# Substitutions in a nanobody against the OtaA carrier domain

The target was the carrier domain of the highly reducing polyketide synthase OtaA from Aspergillus niger.

Target sequence: AAVEVVTRAIVHKLARIMALSVQEIDPQRSLGSYGVDSLVTVDLKAWFQREVGVSIGSGELLGEMAMTQLAQQAADAS

Starting nanobody, numbered sequentially rather than by an antibody scheme: QVQLVESGGGLVQPGGSLRLSCAASGFDFDDTIMNWVRQPPGKGLEWVSAINSDGSVTYYADSVEGRFTIIRDNDKKMVYLQMTSLKTEDTAVYYCARVGFASGSGGRRVRLPEGQGTQVTVSS

A model of the two together, with the target as the first chain:
């Protein structure tokens, strides 16, 4: 489904930005739990716009939403 | 495989300027946030500056803001640190580093140095 596709995309993008392996990332956790801060959100916002076609705010990216929840929100907005 | 090679350090007087360079290979540099960190004599690593993947956003530690400028050139796979108004407190080995995750507390995450660094010595 769209949510699963977007979730995998988020995980792979996070892995590239943070220099982590995909296996180290649990999509049921928030981006902030992996050390995402305001600088990282700049790259993530640009990526969401470019690859998913949605605008996601910094507050949402830095919040407590799991990556799966962010994927659901992005899928709903696209 | 990942290589980060720092250069451009040297001995300068207080108030002087230097430009450090970092050549990167072996990873997706264009999609990676880059940092400068430094290790003053006898101390641990101290974060200095960061730049996002396309260079549109930069951040600086309070101690260097207004004096240092981080720049990247994605075509050449280079990161630079332009340092001005250098102080004796800026004496350190400087490393460029990728953003990484370490277990523990939050805040900015920087991988451990992967290069040999470049020595900056500010002394009258």
């Amino acid at each position: 489904a769209a949510v699963e596709v977007v979730t995998r995309a988020i995980v792979h993008k996070l892995a590239r930005i943070m220099a982590l392996s995909v296996q180290e990332i649990d999509p049921q956790r928030s981006l902030g739990s992996y050390g995402v801060d305001s600088l990282v959100t700049v790259d993530l916002k640009a990526w969401f716009q470019r690859e998913v076609g949605v605008s996601i705010g910094s507050g949402e990216l830095l919040g407590e939403m799991a990556m799966t929840q962010l994927a659901q929100q992005a899928a709903d907005a696209s | 495989q990942v290589q980060l090679v720092e250069s451009g350090g040297g001995l300068v007087q207080p108030g002087g300027s230097l430009r450090l360079s970092c050549a990167a290979s072996g990873f997706d540099f264009d999609d990676t946030i880059m940092n400068w960190v430094r290790q003053p004599p006898g101390k641990g690593l101290e974060w200095v500056s960061a730049i996002n993947s396309d260079g549109s956003v930069t951040y600086y530690a309070d101690s260097v803001e207004g004096r240092f400028t981080i720049i990247r050139d994605n075509d050449k796979k280079m990161v630079y640190l332009q340092m001005t108004s250098l102080k004796t407190e800026d004496t350190a080995v400087y490393y460029c580093a990728r953003v990484g995750f370490a277990s523990g507390s939050g805040g900015r995450r920087v991988r451990l140095p992967e290069g040999q660094g470049t020595q900056v010595t500010v002394s009258s």

All structures and binding changes were computed predictions, and none was checked by experiment.

## Variant 1: A50L

Carrying A50L, the binder was predicted to bind far worse than the parent sequence, the best design so far. Its Ala50 had only grazed target Leu39, and with leucine no reliable complex could be modelled. The larger side chain probably lacked room.

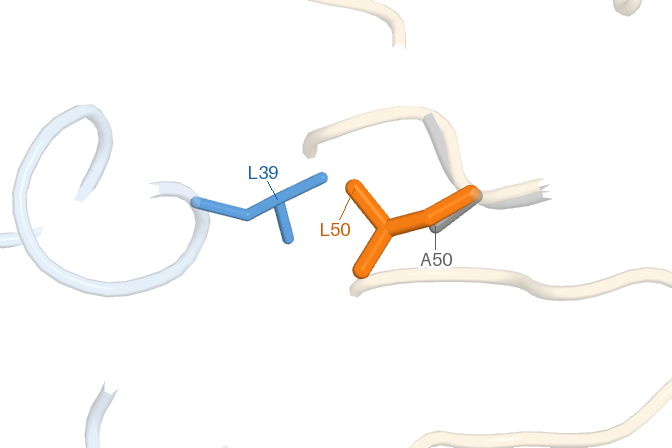
A50L laid onto the parent's pose near target Leu39, with the old side chain gray, the new one orange and the target blue. Each close-up shows one of several predicted models, with close polar atoms joined by dashes; the discussion ignores those that don't recur across predictions.

## Variant 2: S53K and S56I

Due to S53K and S56I, the predicted interaction was undermined. Binder Ser53 had hydrogen-bonded to target Asp43, while Ser56 had brushed target Val42. The variant's placement was uncertain. Losing the serine's bonding to Asp43 was a plausible cause, although neither substitution was tested alone.

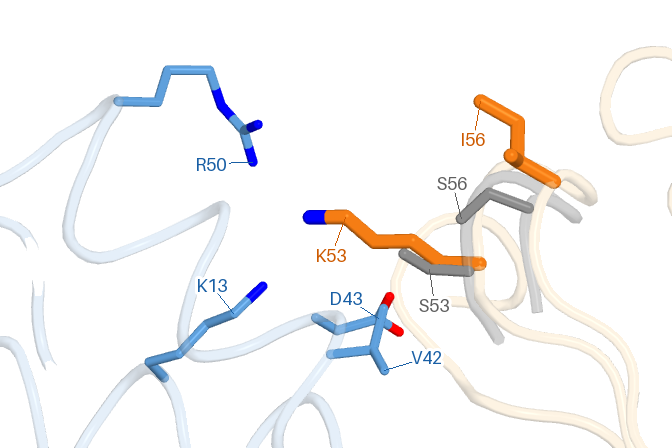
S53K and S56I with target Lys13, Val42, Asp43 and Arg50.

## Variant 3: N52K

Given N52K, the binder was expected to bind the target far worse. Its Asn52 had hydrogen-bonded to target Asp43, and lysine yielded no dependable binding mode. Despite its complementary charge, lysine may have been too long to replace that bond.

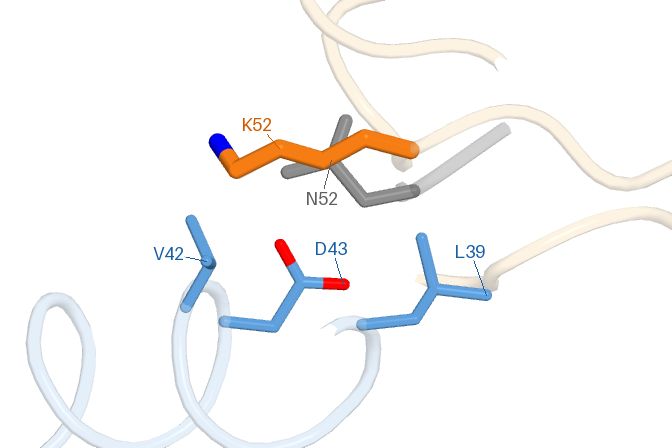
N52K with target Leu39, Val42 and Asp43.

## Variant 4: I51W

Carrying I51W, the binder was predicted to bind worse than the parent sequence. Its Ile51 had scarcely reached target Leu39, and the variant could not be placed reliably. So marginal a contact did not explain the loss.

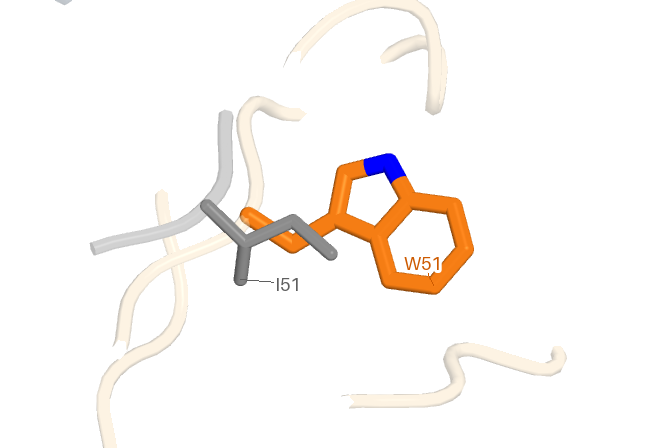
I51W, with no target residue close enough to draw.

## Variant 5: I33W and R111M

Due to I33W and R111M, the modelled interaction was severely weakened. Binder Ile33 had rested against target Ile17, Leu39, Val40 and Asp43, and Arg111 had hydrogen-bonded to the backbone of target Ala19. No trustworthy complex emerged, and either substitution could have been responsible.

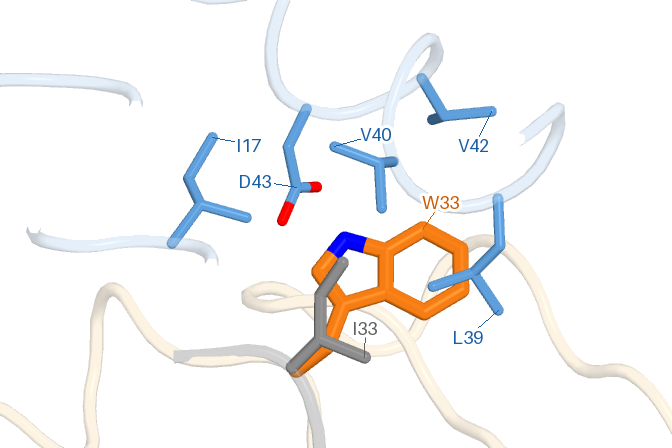
I33W laid onto the parent's pose, with target Ile17, Leu39, Val40, Val42 and Asp43.

## Variant 6: T32R and R108Y

Given T32R and R108Y, the binder was expected to bind much more weakly. Its Thr32 had lightly touched target Arg16 and Ile17, whereas its Arg108 had no consistent partner. The new geometry was too uncertain to interpret.

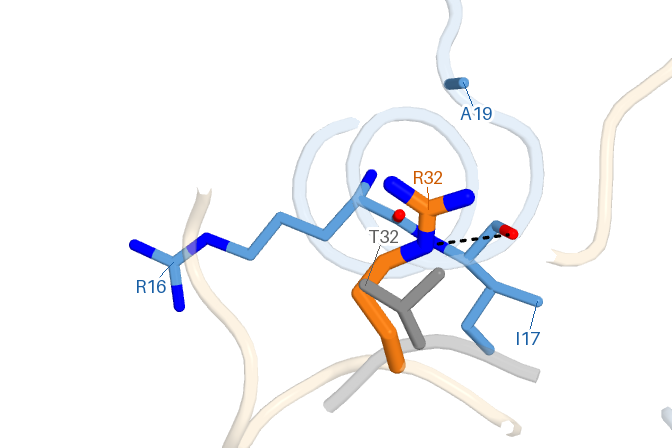
T32R with target Arg16, Ile17 and Ala19.

## Variant 7: I33W

Carrying I33W alone, the binder was predicted to bind far worse than the parent sequence, so this substitution did not need R111M to do harm. Isoleucine's fit against target Ile17, Leu39, Val40 and Asp43 gave way to an unresolved complex. Tryptophan was probably too bulky for this largely hydrophobic patch.

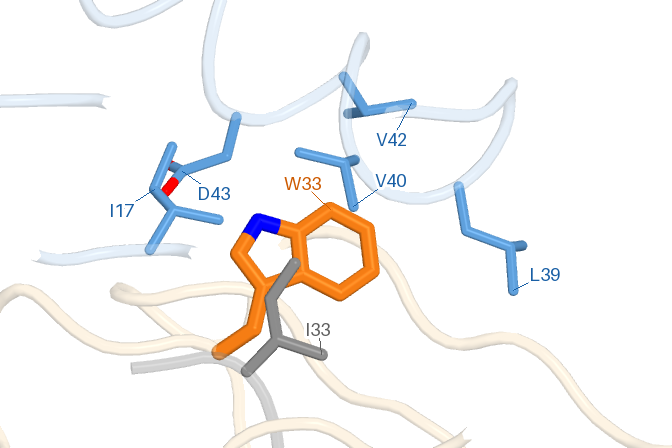
I33W with target Ile17, Leu39, Val40, Val42 and Asp43.

## Variant 8: T32R

Due to T32R alone, the predicted interaction was badly undermined, and no convincing arrangement was found. Where threonine had skimmed target Arg16 and Ile17, a long, positive side chain may have brought both crowding and charge repulsion.

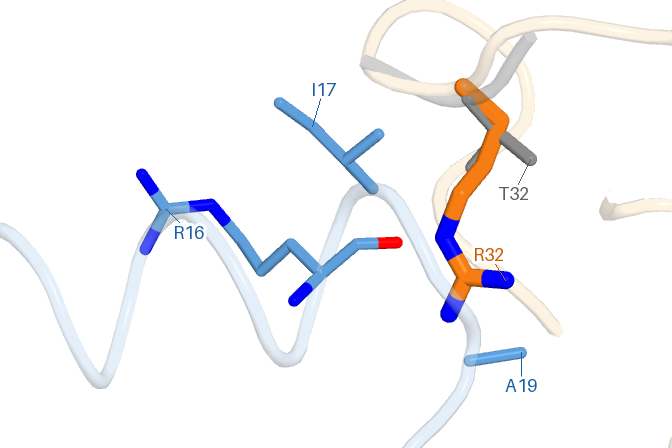
T32R beside target Arg16, Ile17 and Ala19.

## Variant 9: R108G

Given R108G, the binder was expected to bind about as well as before. Neither arginine nor glycine held a steady target contact, which probably explained the tolerance, although binder Val99 lost its packing against target Met18. The substitution was not kept.

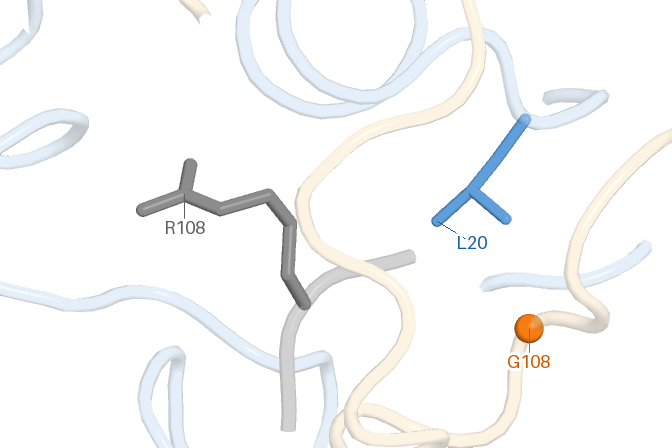
R108G near target Leu20, with the parent laid onto the variant's pose.

## Variant 10: D31Q and A50F

Carrying D31Q and A50F, the binder was predicted to bind far worse than the parent sequence, with no credible placement. Glutamine removed the charge behind Asp31's salt bridges to target Lys13 and Arg16, while phenylalanine added bulk near target Leu39. The A50L result made crowding plausible, but the effects were not separated.

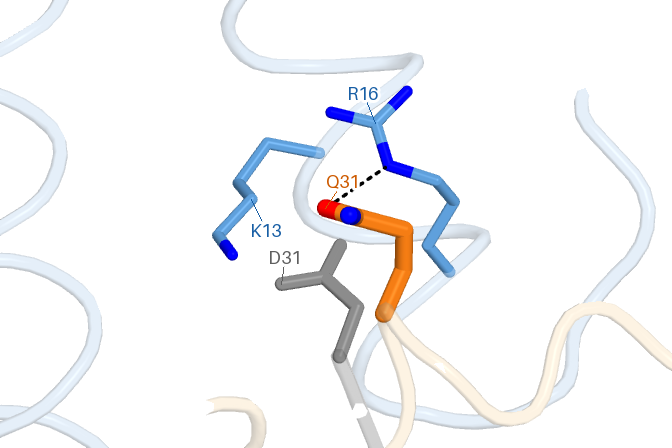
D31Q with target Lys13 and Arg16.

## Variant 11: S53Y

Due to S53Y, the computed interaction was greatly weakened. Binder Ser53 had engaged target Asp43 through backbone and side-chain hydrogen bonds, and tyrosine left the complex poorly defined. An aromatic ring probably could not fit where the small serine had bonded.

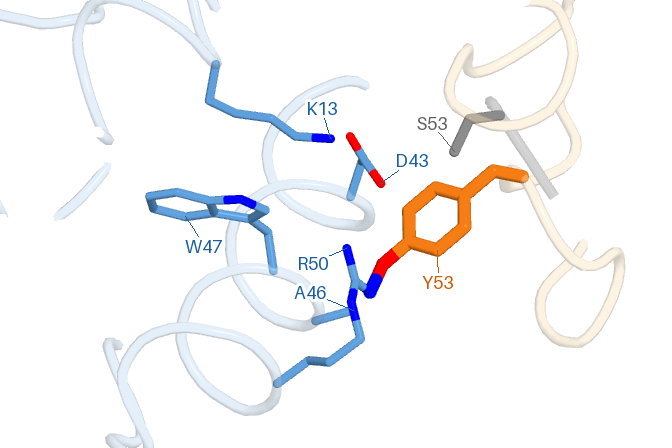
S53Y with target Lys13, Asp43, Ala46, Trp47 and Arg50.

## Variant 12: Y59S and F101V

Given Y59S and F101V, the binder was expected to bind better, and this variant became the parent sequence. Its Tyr59 had hydrogen-bonded to target Ser38 and leaned on Leu39, whereas serine only grazed Leu39. Binder Phe101 had lain against target Gly35, whereas valine found no steady partner. Binder Asp31 also stopped packing against target Arg16.

These lost contacts did not explain the gain, and neither substitution could be credited alone.

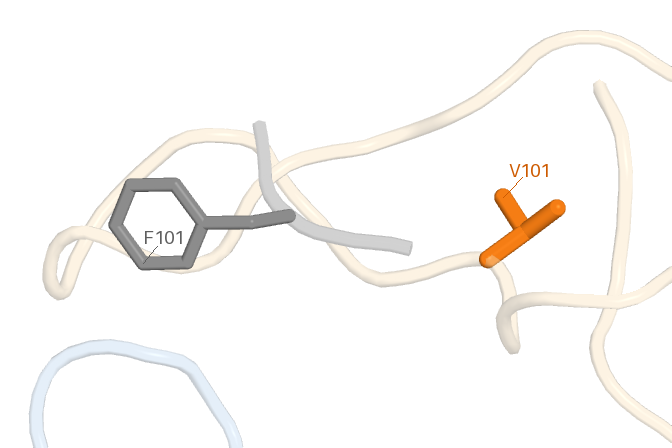
F101V, with the parent laid onto the variant's pose and no target residue near enough to draw.

## Variant 13: T32V

Carrying T32V, the binder was predicted to bind much like the parent sequence, which stayed unchanged. Threonine had brushed target Arg16, and valine brushed both Arg16 and Ile17, apparently too lightly to matter.

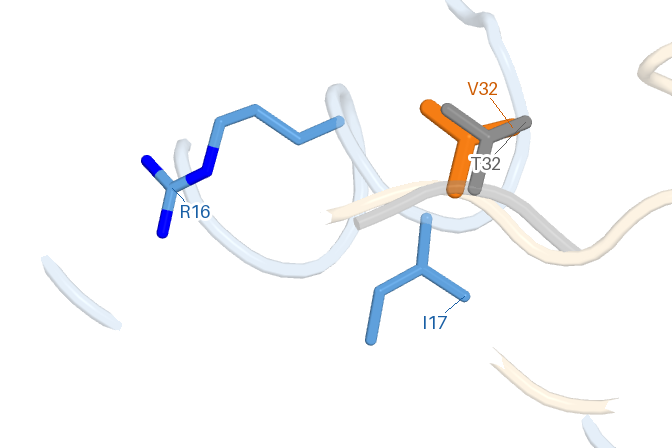
T32V with target Arg16 and Ile17.

## Variant 14: I33P

Due to I33P, the predicted interaction was reinforced, and proline was carried forward. In the parent sequence, Ile33 had packed against target Leu39 and Val40, while proline sat against Ile17 and Val40. Its compact nonpolar ring may have suited a patch too tight for tryptophan, and may also have stiffened the binder's loop.

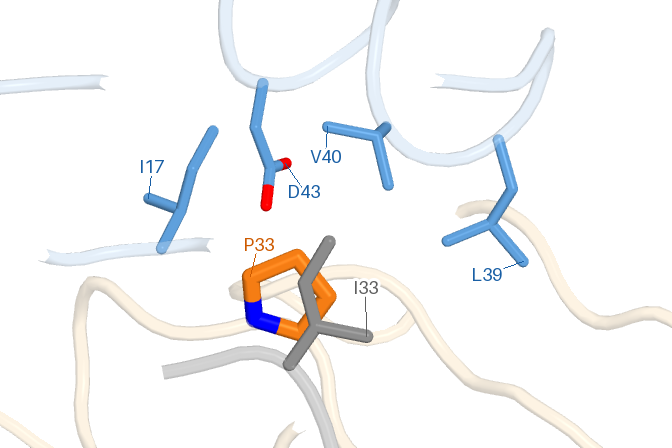
I33P with target Ile17, Leu39, Val40 and Asp43.

## Variant 15: T32V alongside Pro33

Given T32V in this new background, the binder was expected to bind better, and the substitution joined the parent sequence. Its Thr32 had no stable contact here, but valine packed against the hydrophobic target Ile17. Binder Pro33 gained contact with target Leu39, and binder Asp31 exchanged its salt bridge to target Lys13 for a backbone hydrogen bond.

The same substitution had been neutral beside Ile33, so proline probably positioned valine to reach Ile17. A neutral substitution can be worth retesting after its neighbour changes.

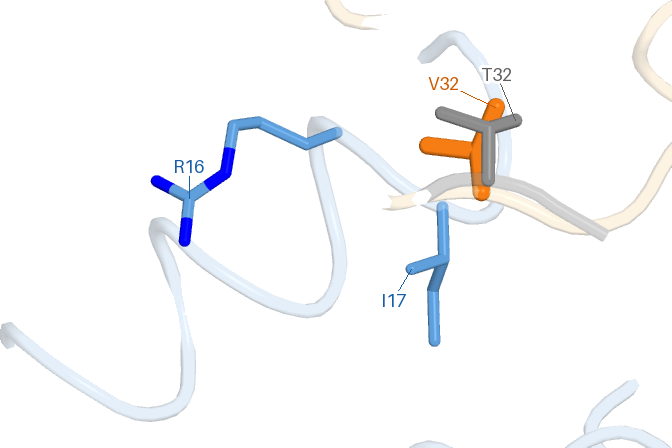
T32V beside target Arg16 and Ile17.

## Variant 16: R98L

Carrying R98L, the binder was predicted to bind far worse than the parent sequence. Leucine rested on target Ala19 as arginine had. Binder Asp31 even regained salt bridges to target Lys13 and Arg16, and binder Ala50 settled against target Leu39. The contacts did not account for the loss; Arg98 may have supported the binder's own loop structure.

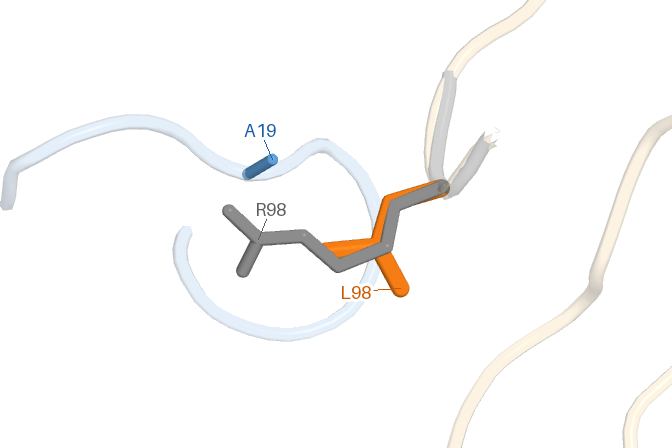
R98L with target Ala19.

## Variant 17: A50Y

Due to A50Y, the modelled interaction was strongly undermined. Where alanine had hardly touched target Leu39, tyrosine packed against it and hydrogen-bonded to its backbone. However, the binder shifted. Although its Ser59 gained packing with Leu39, its Pro33 and Asn52 lost theirs, and its Val32 came away from target Ile17. As with the other large residues tried here, bulk seemed to spoil the surrounding fit.

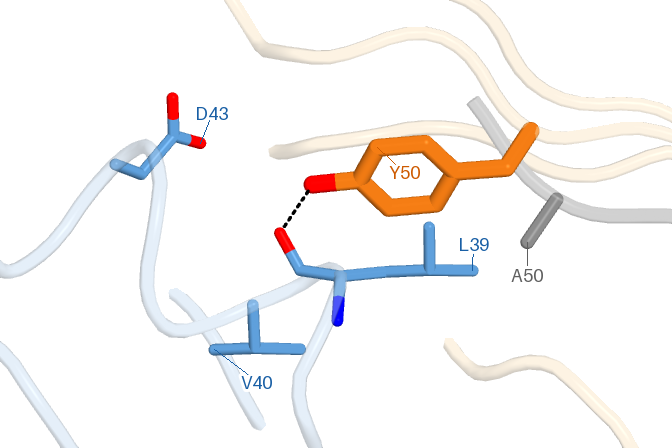
A50Y with target Leu39, Val40 and Asp43.

## Variant 18: D31I and R108I

Given D31I and R108I, the binder was expected to bind far worse. Its Asp31 had made a backbone hydrogen bond to target Lys13, but isoleucine only skimmed Lys13, Arg16 and Ile17. Binder position 108 still lacked a steady partner. A nonpolar residue facing the target's positive charges was the likelier cause, though it was not isolated.

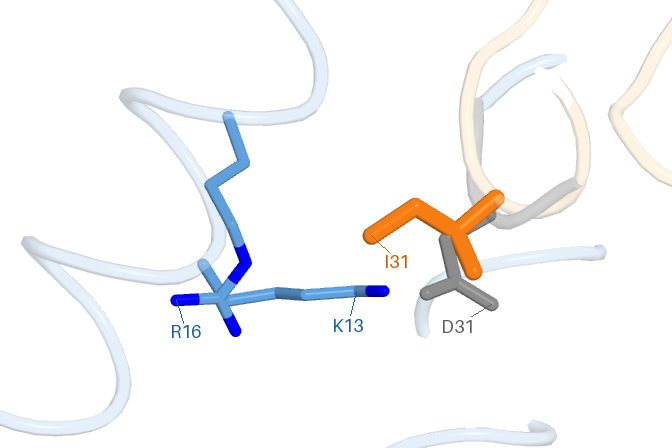
D31I with target Lys13 and Arg16.

## Variant 19: S53T

Carrying S53T, the binder was predicted to bind worse than the parent sequence. Threonine preserved the hydrogen bonding to target Asp43 and added packing there, but the binder moved. Its Asp31 lost the bond to target Lys13, and its Val32 and Pro33 lost their packing against target Ile17 and Leu39, respectively. Even an extra methyl group appeared to be too much.

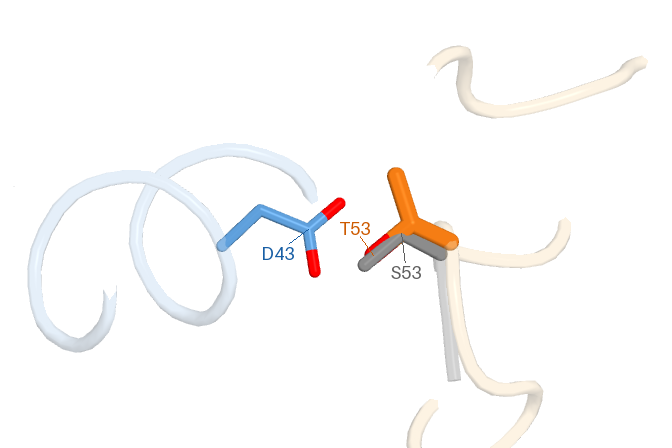
S53T with target Asp43.

## The final design

The best design was variant 15, which combined T32V, I33P, Y59S and F101V. It was predicted to bind far better than the starting nanobody, and its interface was modelled with confidence.

Final sequence: QVQLVESGGGLVQPGGSLRLSCAASGFDFDDVPMNWVRQPPGKGLEWVSAINSDGSVTSYADSVEGRFTIIRDNDKKMVYLQMTSLKTEDTAVYYCARVGVASGSGGRRVRLPEGQGTQVTVSS

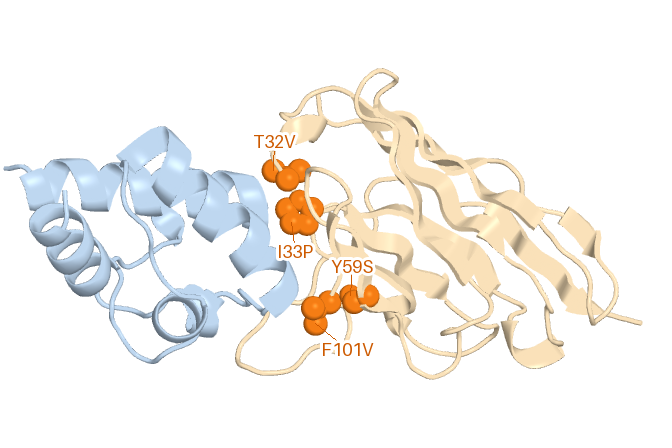
The final complex, with the target pale blue, the binder pale orange and the side chains that differ from the start as orange spheres.

## What this target wants from a binder

The predictions favored compact nonpolar side chains against target Ile17 and Leu39: proline at binder position 33 and, once that was present, valine at 32. At target Asp43, they favored the short hydrogen-bonding side chains of binder Asn52 and Ser53. Binder Asp31 was best retained near target Lys13, although it was never replaced alone. The smaller Ser59 and Val101 were favored as a pair, for unclear reasons.

Around this core, binder Val57 lay against target Leu39 and Val42, and binder Arg98, Val99 and Arg109 met target Ala19, Met18 and Leu20, respectively. Binder Arg111 hydrogen-bonded to the Ala19 backbone. Binder Asp54 remained near the like-charged target Asp43, a possible liability that went untested.

The predictions argued against enlarging binder Ala50 or Ser53, and against tryptophan at 33 or 51, arginine at 32, lysine at 52 and leucine at 98. Overall, they favored a close fit of small side chains over added contacts that displaced the rest of the interface.